Fitting a minibinder to a streptococcal esterase

The site on this GDSL-type esterase/lipase family protein from Streptococcus pyogenes poses a mixed chemical problem. Its strands and flanking helices present aliphatic and aromatic side chains, interspersed with lysine, arginine and polar backbone groups. A binder must cover the oily surface without stranding polar atoms away from water. All structures and binding outcomes here are computed rather than measured.

Target sequence: MLEIVSEELRHYQEQKLIEYRNKNQLAPKGGIVFAGDSLIEFFPLKKAFGSCLPIINRGIAGIDSQWLLRHFSVQITDLEPKHIFLLIGCNDIGLGYDKCHIVKTIVELISQIRSHCVYSQIYLLSLLPVSNNPRYQKTIKIRTDAMIDA

Starting binder sequence: MSKNLVIKEIIKRLLKKYPGGPGLPLVIFFGFKQTEEALEIQKDLIEEIKENFNPFDDEDDVRVVFADENGNIYDDDDDFFDDDLFDDFFRR

A model of the two together, with the target as the first chain:
Amino acid sequence: MLEIVSEELRHYQEQKLIEYRNKNQLAPKGGIVFAGDSLIEFFPLKKAFGSCLPIINRGIAGIDSQWLLRHFSVQITDLEPKHIFLLIGCNDIGLGYDKCHIVKTIVELISQIRSHCVYSQIYLLSLLPVSNNPRYQKTIKIRTDAMIDA
Amino acid sequence: MSKNLVIKEIIKRLLKKYPGGPGLPLVIFFGFKQTEEALEIQKDLIEEIKENFNPFDDEDDVRVVFADENGNIYDDDDDFFDDDLFDDFFRR
Repeated sequence: MLEIVSEELRHYQEQKLIEYRNKNQLAPKGGIVFAGDSLIEFFPLKKAFGSCLPIINRGIAGIDSQWLLRHFSVQITDLEPKHIFLLIGCNDIGLGYDKCHIVKTIVELISQIRSHCVYSQIYLLSLLPVSNNPRYQKTIKIRTDAMIDA
Repeated sequence: MSKNLVIKEIIKRLLKKYPGGPGLPLVIFFGFKQTEEALEIQKDLIEEIKENFNPFDDEDDVRVVFADENGNIYDDDDDFFDDDLFDDFFRR
């Protein structure tokens, strides 16, 4: 068992999920949802695209594909999006999950999203570079606390 | 910085190319180079997605899309796409 997710990180993730569930109550539907881990959460979508596009950020630092399979309703489908940008899997690799399992989880996630949002355009984004360098594996575990700067 | 500007341009162009609505394909997008481990996972993921969502090899159901560093977008049917570009995206 790889124990790479700290108690503080798990608490952060649970609090973000609660925050998003509350925000969903007032969020406009039919927009553009970005969902994923820290690469999504800390991407400055409002600065990049301004306020003209109906973009909603639902990234949560440190999550893996299993998290999204459990929580895609809050992070994606409850928003009834027209466009879904999904970036997930980097933390699955960093946590050492079996490659076949990662693939099957992401396929199942896409299947569940498609069944709930049959008219949504889904964009499965490529995994960003994560080196097999041991420094980066250790940094992934620690970096979650420091990703506010990104 | 320039990476964020490229990502912005790519997303803008994807939104224009695929405006949403019924019958549109699942789009798999590759815009940045990958490690060897990520490359293996993504190759397997593409194959599995096509088998699950496009079992009859109908390109209208699933589309694989690549972007260069300037934000130009190519799909796997594009005349400008070649195997060397695919390998360059994934070789690191």

The 92-residue binder meets the target with two helices, an intervening strand and their connecting loops. Each variant is compared with the reference, the best design up to that point. Swaps always refer to the binder, and target residues are labelled as such.

The first variant combines L15N, P19I and L26F. L15 rests against target I32, H83 and F85, the P19 backbone hydrogen-bonds to target H83, and L26 touches target I122. Predicted affinity is far lower. No reliable pose emerges, so blame cannot be assigned, although a polar asparagine in a largely hydrophobic patch is a plausible cost.

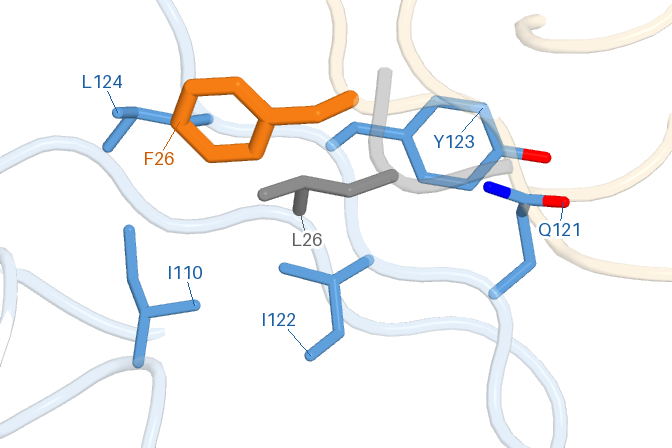
L26F, laid onto the earlier pose near target I122 and L124, with the old side chain gray, the new one orange and target residues blue. Here and below, any dashes link polar atoms that lie close in one sampled model; some don't hold up in repeat predictions, and the text doesn't count them.

Q42D changes a second-helix glutamine lying against target S126 and L127. The variant ranks about the same and is set aside. The shorter aspartate reaches only target S126, suggesting that the other contact contributes little.

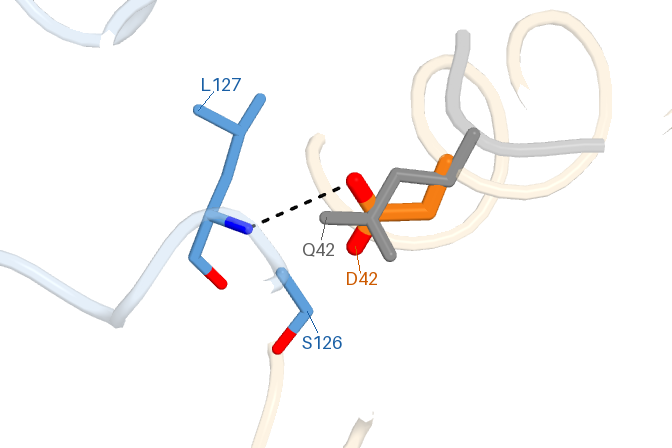
Q42D beside target S126 and L127.

L15F enlarges the first-helix leucine that meets target I32, H83 and F85. This variant is predicted to bind more weakly. The ring keeps target I32 and F85, but the pose shifts, and binder Y18 and P19 lose their backbone hydrogen bonds. The extra bulk probably displaces the neighboring loop.

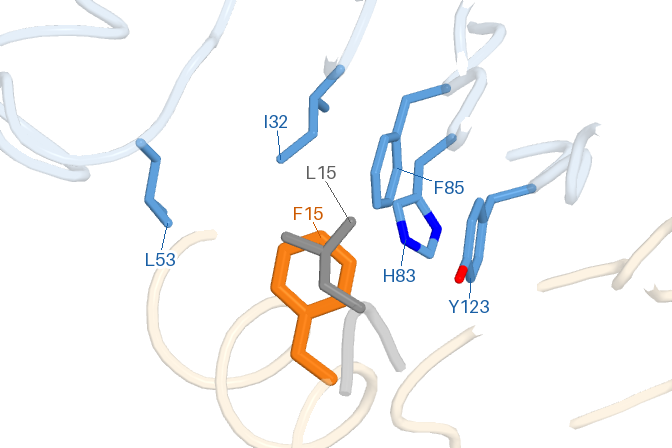
L15F among target I32, H83 and F85.

K12R, Y18R and G21P come together. K12 touches target F49, Y18 lies against target Q121 and Y123, and G21 grazes target Y119. The result is a poorer predicted binder. R12 hydrogen-bonds to the backbone of target A48, R18 finds no steady partner, and P21 only brushes target Q121. Losing the tyrosine contacts may matter, though proline could also distort the loop.

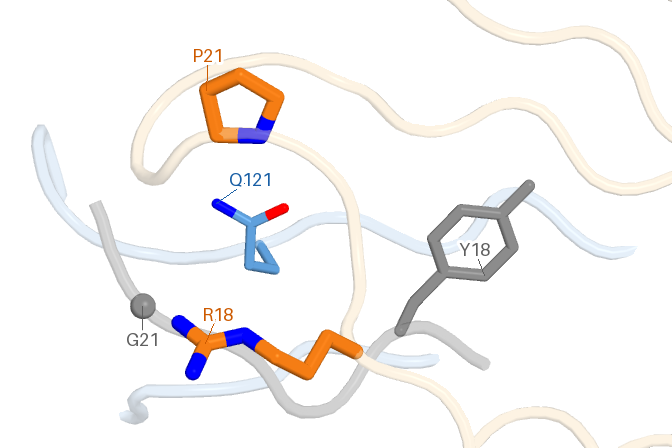
Y18R and G21P near target Q121, with the old binder laid onto the new pose.

L24S replaces a strand leucine that touches target Q121. Predicted affinity is higher, and this becomes the reference. In a shifted pose, the S24 backbone hydrogen-bonds to target R114, while binder L14 and G21 gain backbone bonds to target Y123 and Y119. The benefit seems to come from repositioning the chain more than from the serine hydroxyl.

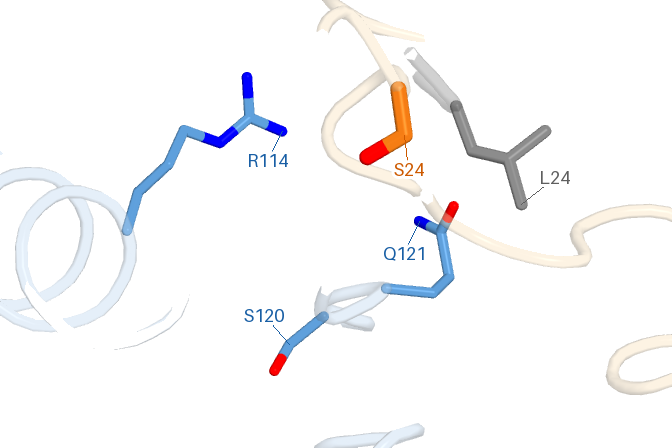
L24S near target R114, S120 and Q121.

S24D puts a charge on the residue whose backbone now bonds to target R114. The swap is expected to hurt. Aspartate merely skims target Q121, and the new bonds from binder L14 and G21 disappear. A nearby arginine does not guarantee a salt bridge, and the carboxylate apparently unsettles the arrangement that serine allows.

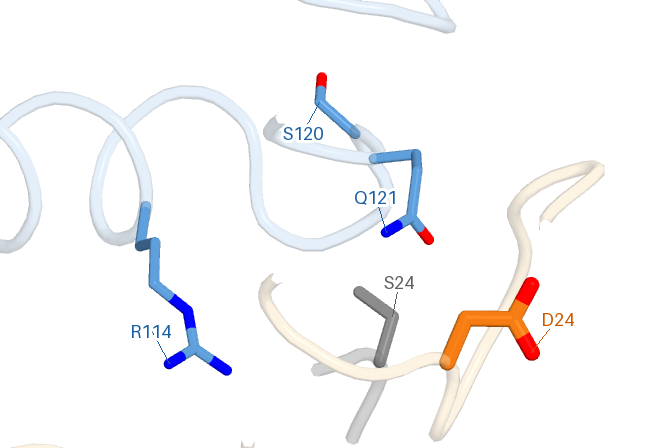
S24D near target R114, S120 and Q121.

E37K, Q42T and L45I alter the second helix. In the reference, E37 has no steady partner, Q42 hydrogen-bonds to target S126, and L45 touches target V103 and L127. Predicted affinity is essentially unchanged, so the reference stays. K37 remains free, T42 grazes target S126, and I45 keeps target V103. A new bond from binder Q34 to target S126 may offset the losses.

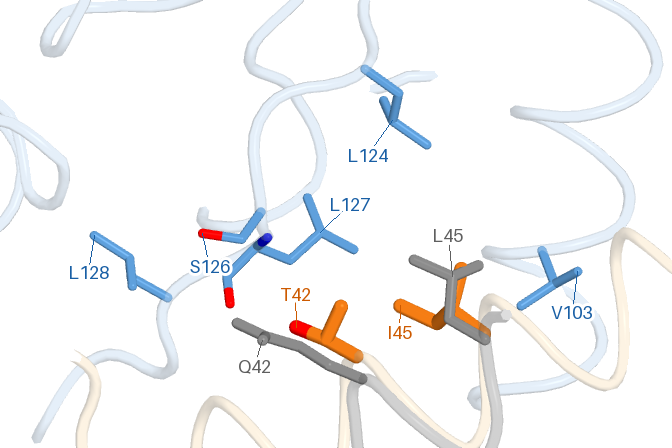
L45I and Q42T with target V103, S126 and L127.

K8E and L26M change a first-helix lysine against target F49 and a strand leucine against target I110 and I122. The pair ranks level with the reference and is not kept. E8 touches target A48, while methionine retains both of leucine's partners, as suits a similarly hydrophobic side chain.

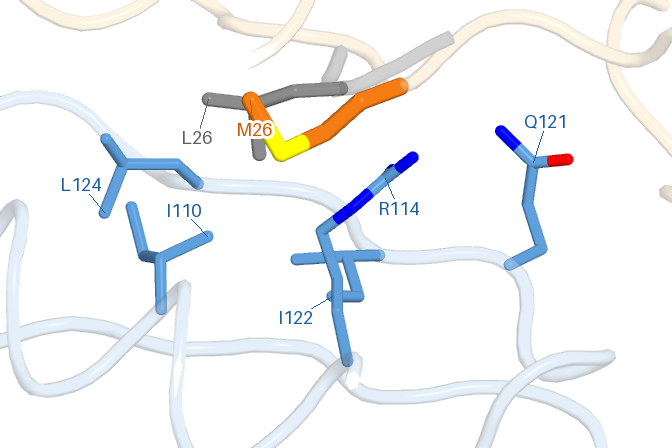
L26M beside target I110 and I122.

The next variant carries G20E, P25I and D75T. G20 brushes target Y119 and Q121, the P25 backbone bonds to target Q121, and D75 has no steady target contact. This design is predicted to bind more tightly, and all three swaps are carried forward. The pose shifts, E20 forms a salt bridge and a backbone hydrogen bond with target K82, and I25 leans on target R114, while T75 stays unengaged. Charge pairing may help, as may removing a proline, which lacks the amide hydrogen used in strand pairing. Neither effect is isolated.

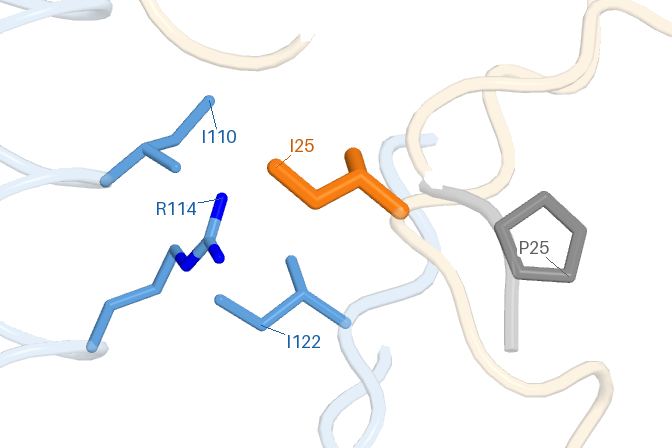
P25I near target I110, R114 and I122, with the old binder laid onto the new pose.

S24L restores the original leucine in place of a serine whose backbone now bonds to target Q121. The variant ranks better and becomes the reference. Leucine nestles against target I110 and I122, a more hydrophobic setting than it had at the start. The intervening swaps have probably moved the strand, which would explain why opposite swaps at one position can each be favored.

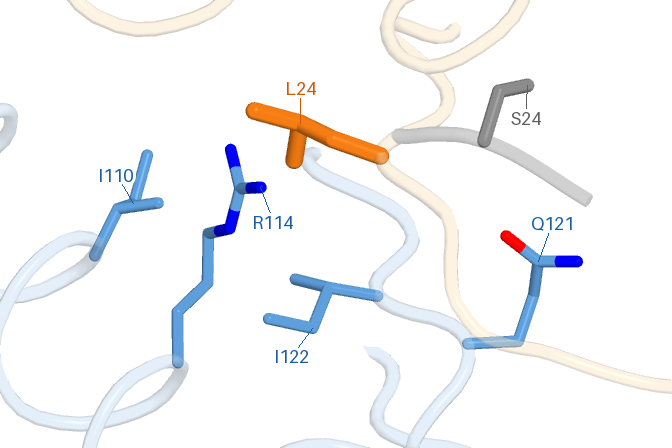
S24L with target I110, Q121 and I122.

L24F, I41E and N52Y are tried together. L24 touches target I110 and I122, while in the second helix I41 meets target I93, K99 and I102, and N52 meets target V107. Predicted affinity is lower. F24 keeps its partners and adds target L124, Y52 moves to target V103, and E41 loses steady contact. Putting charge at a mostly hydrophobic contact is a likely cause, although the two rings may contribute.

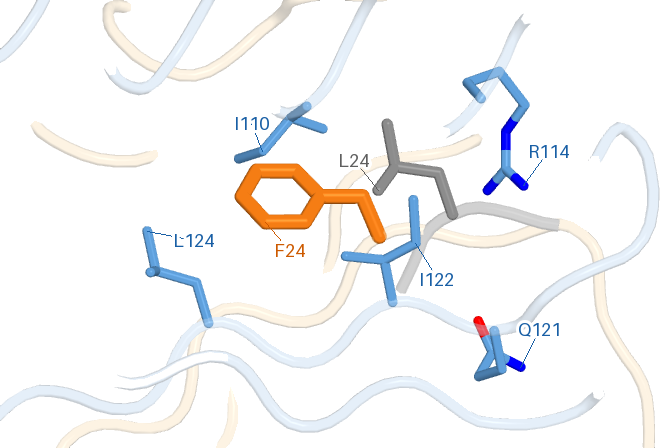
L24F among target I110, I122 and L124.

E20Y and I41L replace the glutamate paired with target K82 and the isoleucine against target I93, K99 and I102. The ranking hardly moves, and neither swap is retained. Leucine keeps all three partners, while Y20 preserves a backbone bond to target Q121 but gives up the salt bridge. That bridge therefore looks dispensable, unless leucine compensates for it.

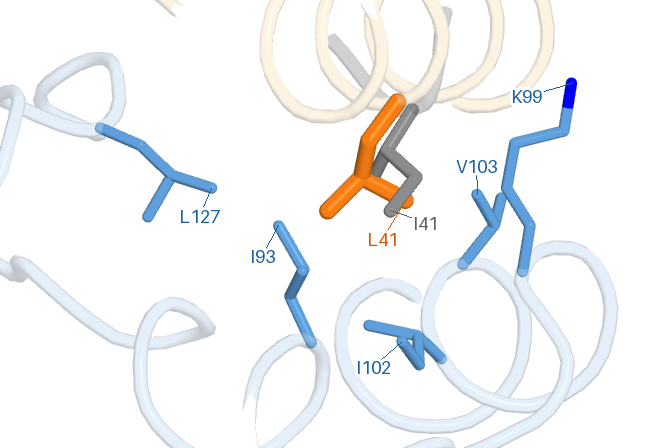
I41L among target I93, K99 and I102.

K8A trims a lysine that touches target A48 and F49 and hydrogen-bonds to the backbone of the former. Predicted binding is about as tight as before, and the reference stands. Alanine still touches both residues, so the lost hydrogen bond is probably worth little.

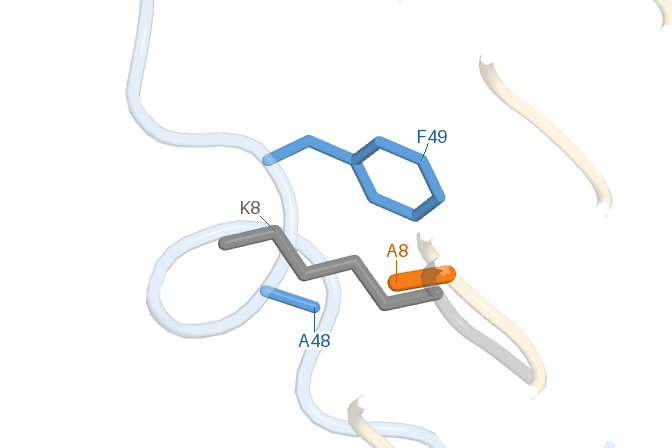
K8A beside target A48 and F49.

K8Q, P19K and A38L change that same lysine, the proline whose backbone bonds to target H83, and an alanine against target L127. Predicted affinity holds steady, and the swaps are dropped. Q8 keeps both neighbors without the hydrogen bond, K19 preserves the backbone bond, and L38 adds target I93. These positions appear tolerant, and the added contact brings no evident net gain.

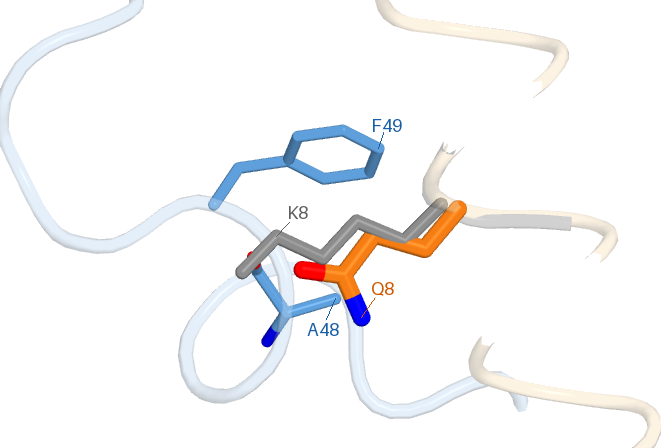
K8Q beside target A48 and F49, with the old binder laid onto the new pose.

I41K alone changes the isoleucine seated against target I93, K99 and I102. The variant is predicted to bind far more weakly. Lysine makes no steady contact, the pose shifts, and binder Q34, E37 and A38 lose contacts too. Repulsion from target K99 may contribute, but glutamate also disengages here whereas leucine stays seated, so the likelier lesson is that this position needs a nonpolar side chain.

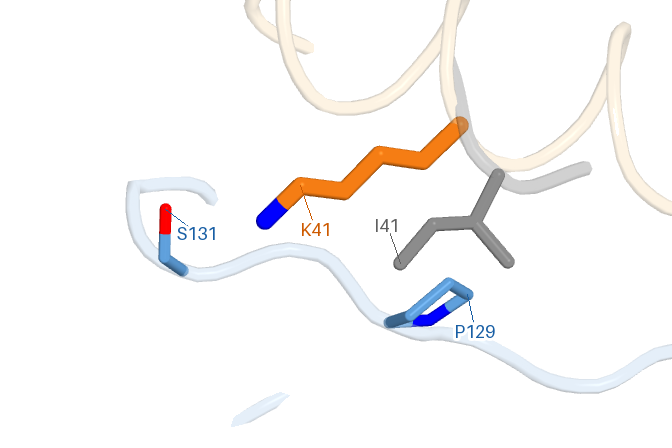
I41K with target P129 and S131, the old binder laid onto the new pose.

L26I and I28G alter the strand, where L26 lies against target L124 and I28 grazes target S126. The variant is a better predicted binder and becomes the reference. I26 only brushes target L124, and G28 has no steady contact. Elsewhere, binder L15 gains target Y123 and binder Y18 gains a backbone bond to target Q121, while other hydrogen bonds are lost. These contacts do not clearly explain the improvement.

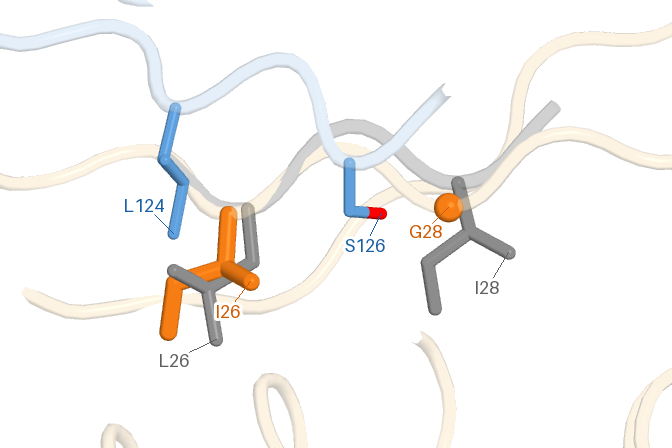
L26I and I28G near target L124 and S126.

This last reference is the best design overall, with predicted affinity far higher than at the start and a confidently modelled interface. It carries G20E, P25I, L26I, I28G and D75T, with position 24 back to leucine.

Final binder sequence: MSKNLVIKEIIKRLLKKYPEGPGLIIVGFFGFKQTEEALEIQKDLIEEIKENFNPFDDEDDVRVVFADENGNIYTDDDDFFDDDLFDDFFRR

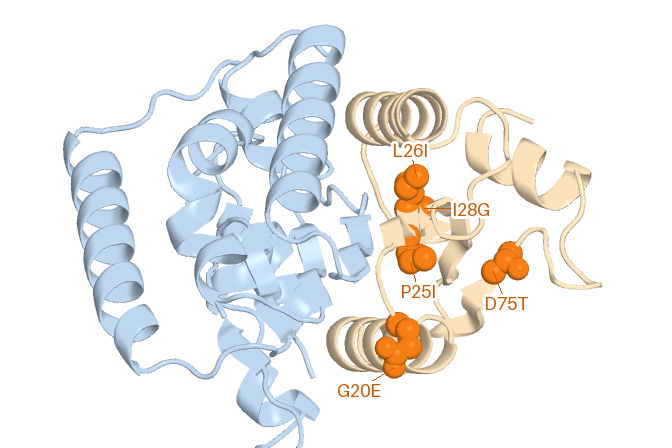
The whole final complex, with the target pale blue, the binder pale orange and side chains that differ from the start as orange spheres.

The predictions favor a binder that pairs a strand with the target's backbone and covers the hydrophobic patches on either side. Binder G23, I25 and V27 form backbone bonds along target S120, I122, L124 and S126. I25 and V27 take over the pairing first made by V27 and F29, a slide of two residues. In this register, position 24 suits leucine against target I110 and I122.

On the first helix, binder I11 and L15 supply aliphatic contacts around target F85, and leucine is preferred to phenylalanine at 15. The following loop bonds through its backbone to target H83, Q121 and Y123. On the second helix, position 41 calls for isoleucine or leucine against target I93, K99 and I102, while binder L45 and F53 extend the nonpolar cover to target V103 and I110. Binder E20 and E40 pair with target K82 and K99, although the first bridge appears optional and the second is untested. Binder positions 8 and 42 accept several side chains. The predictions argue against charge at 41, extra bulk at 15 and, in the pose where it is tried, aspartate at 24.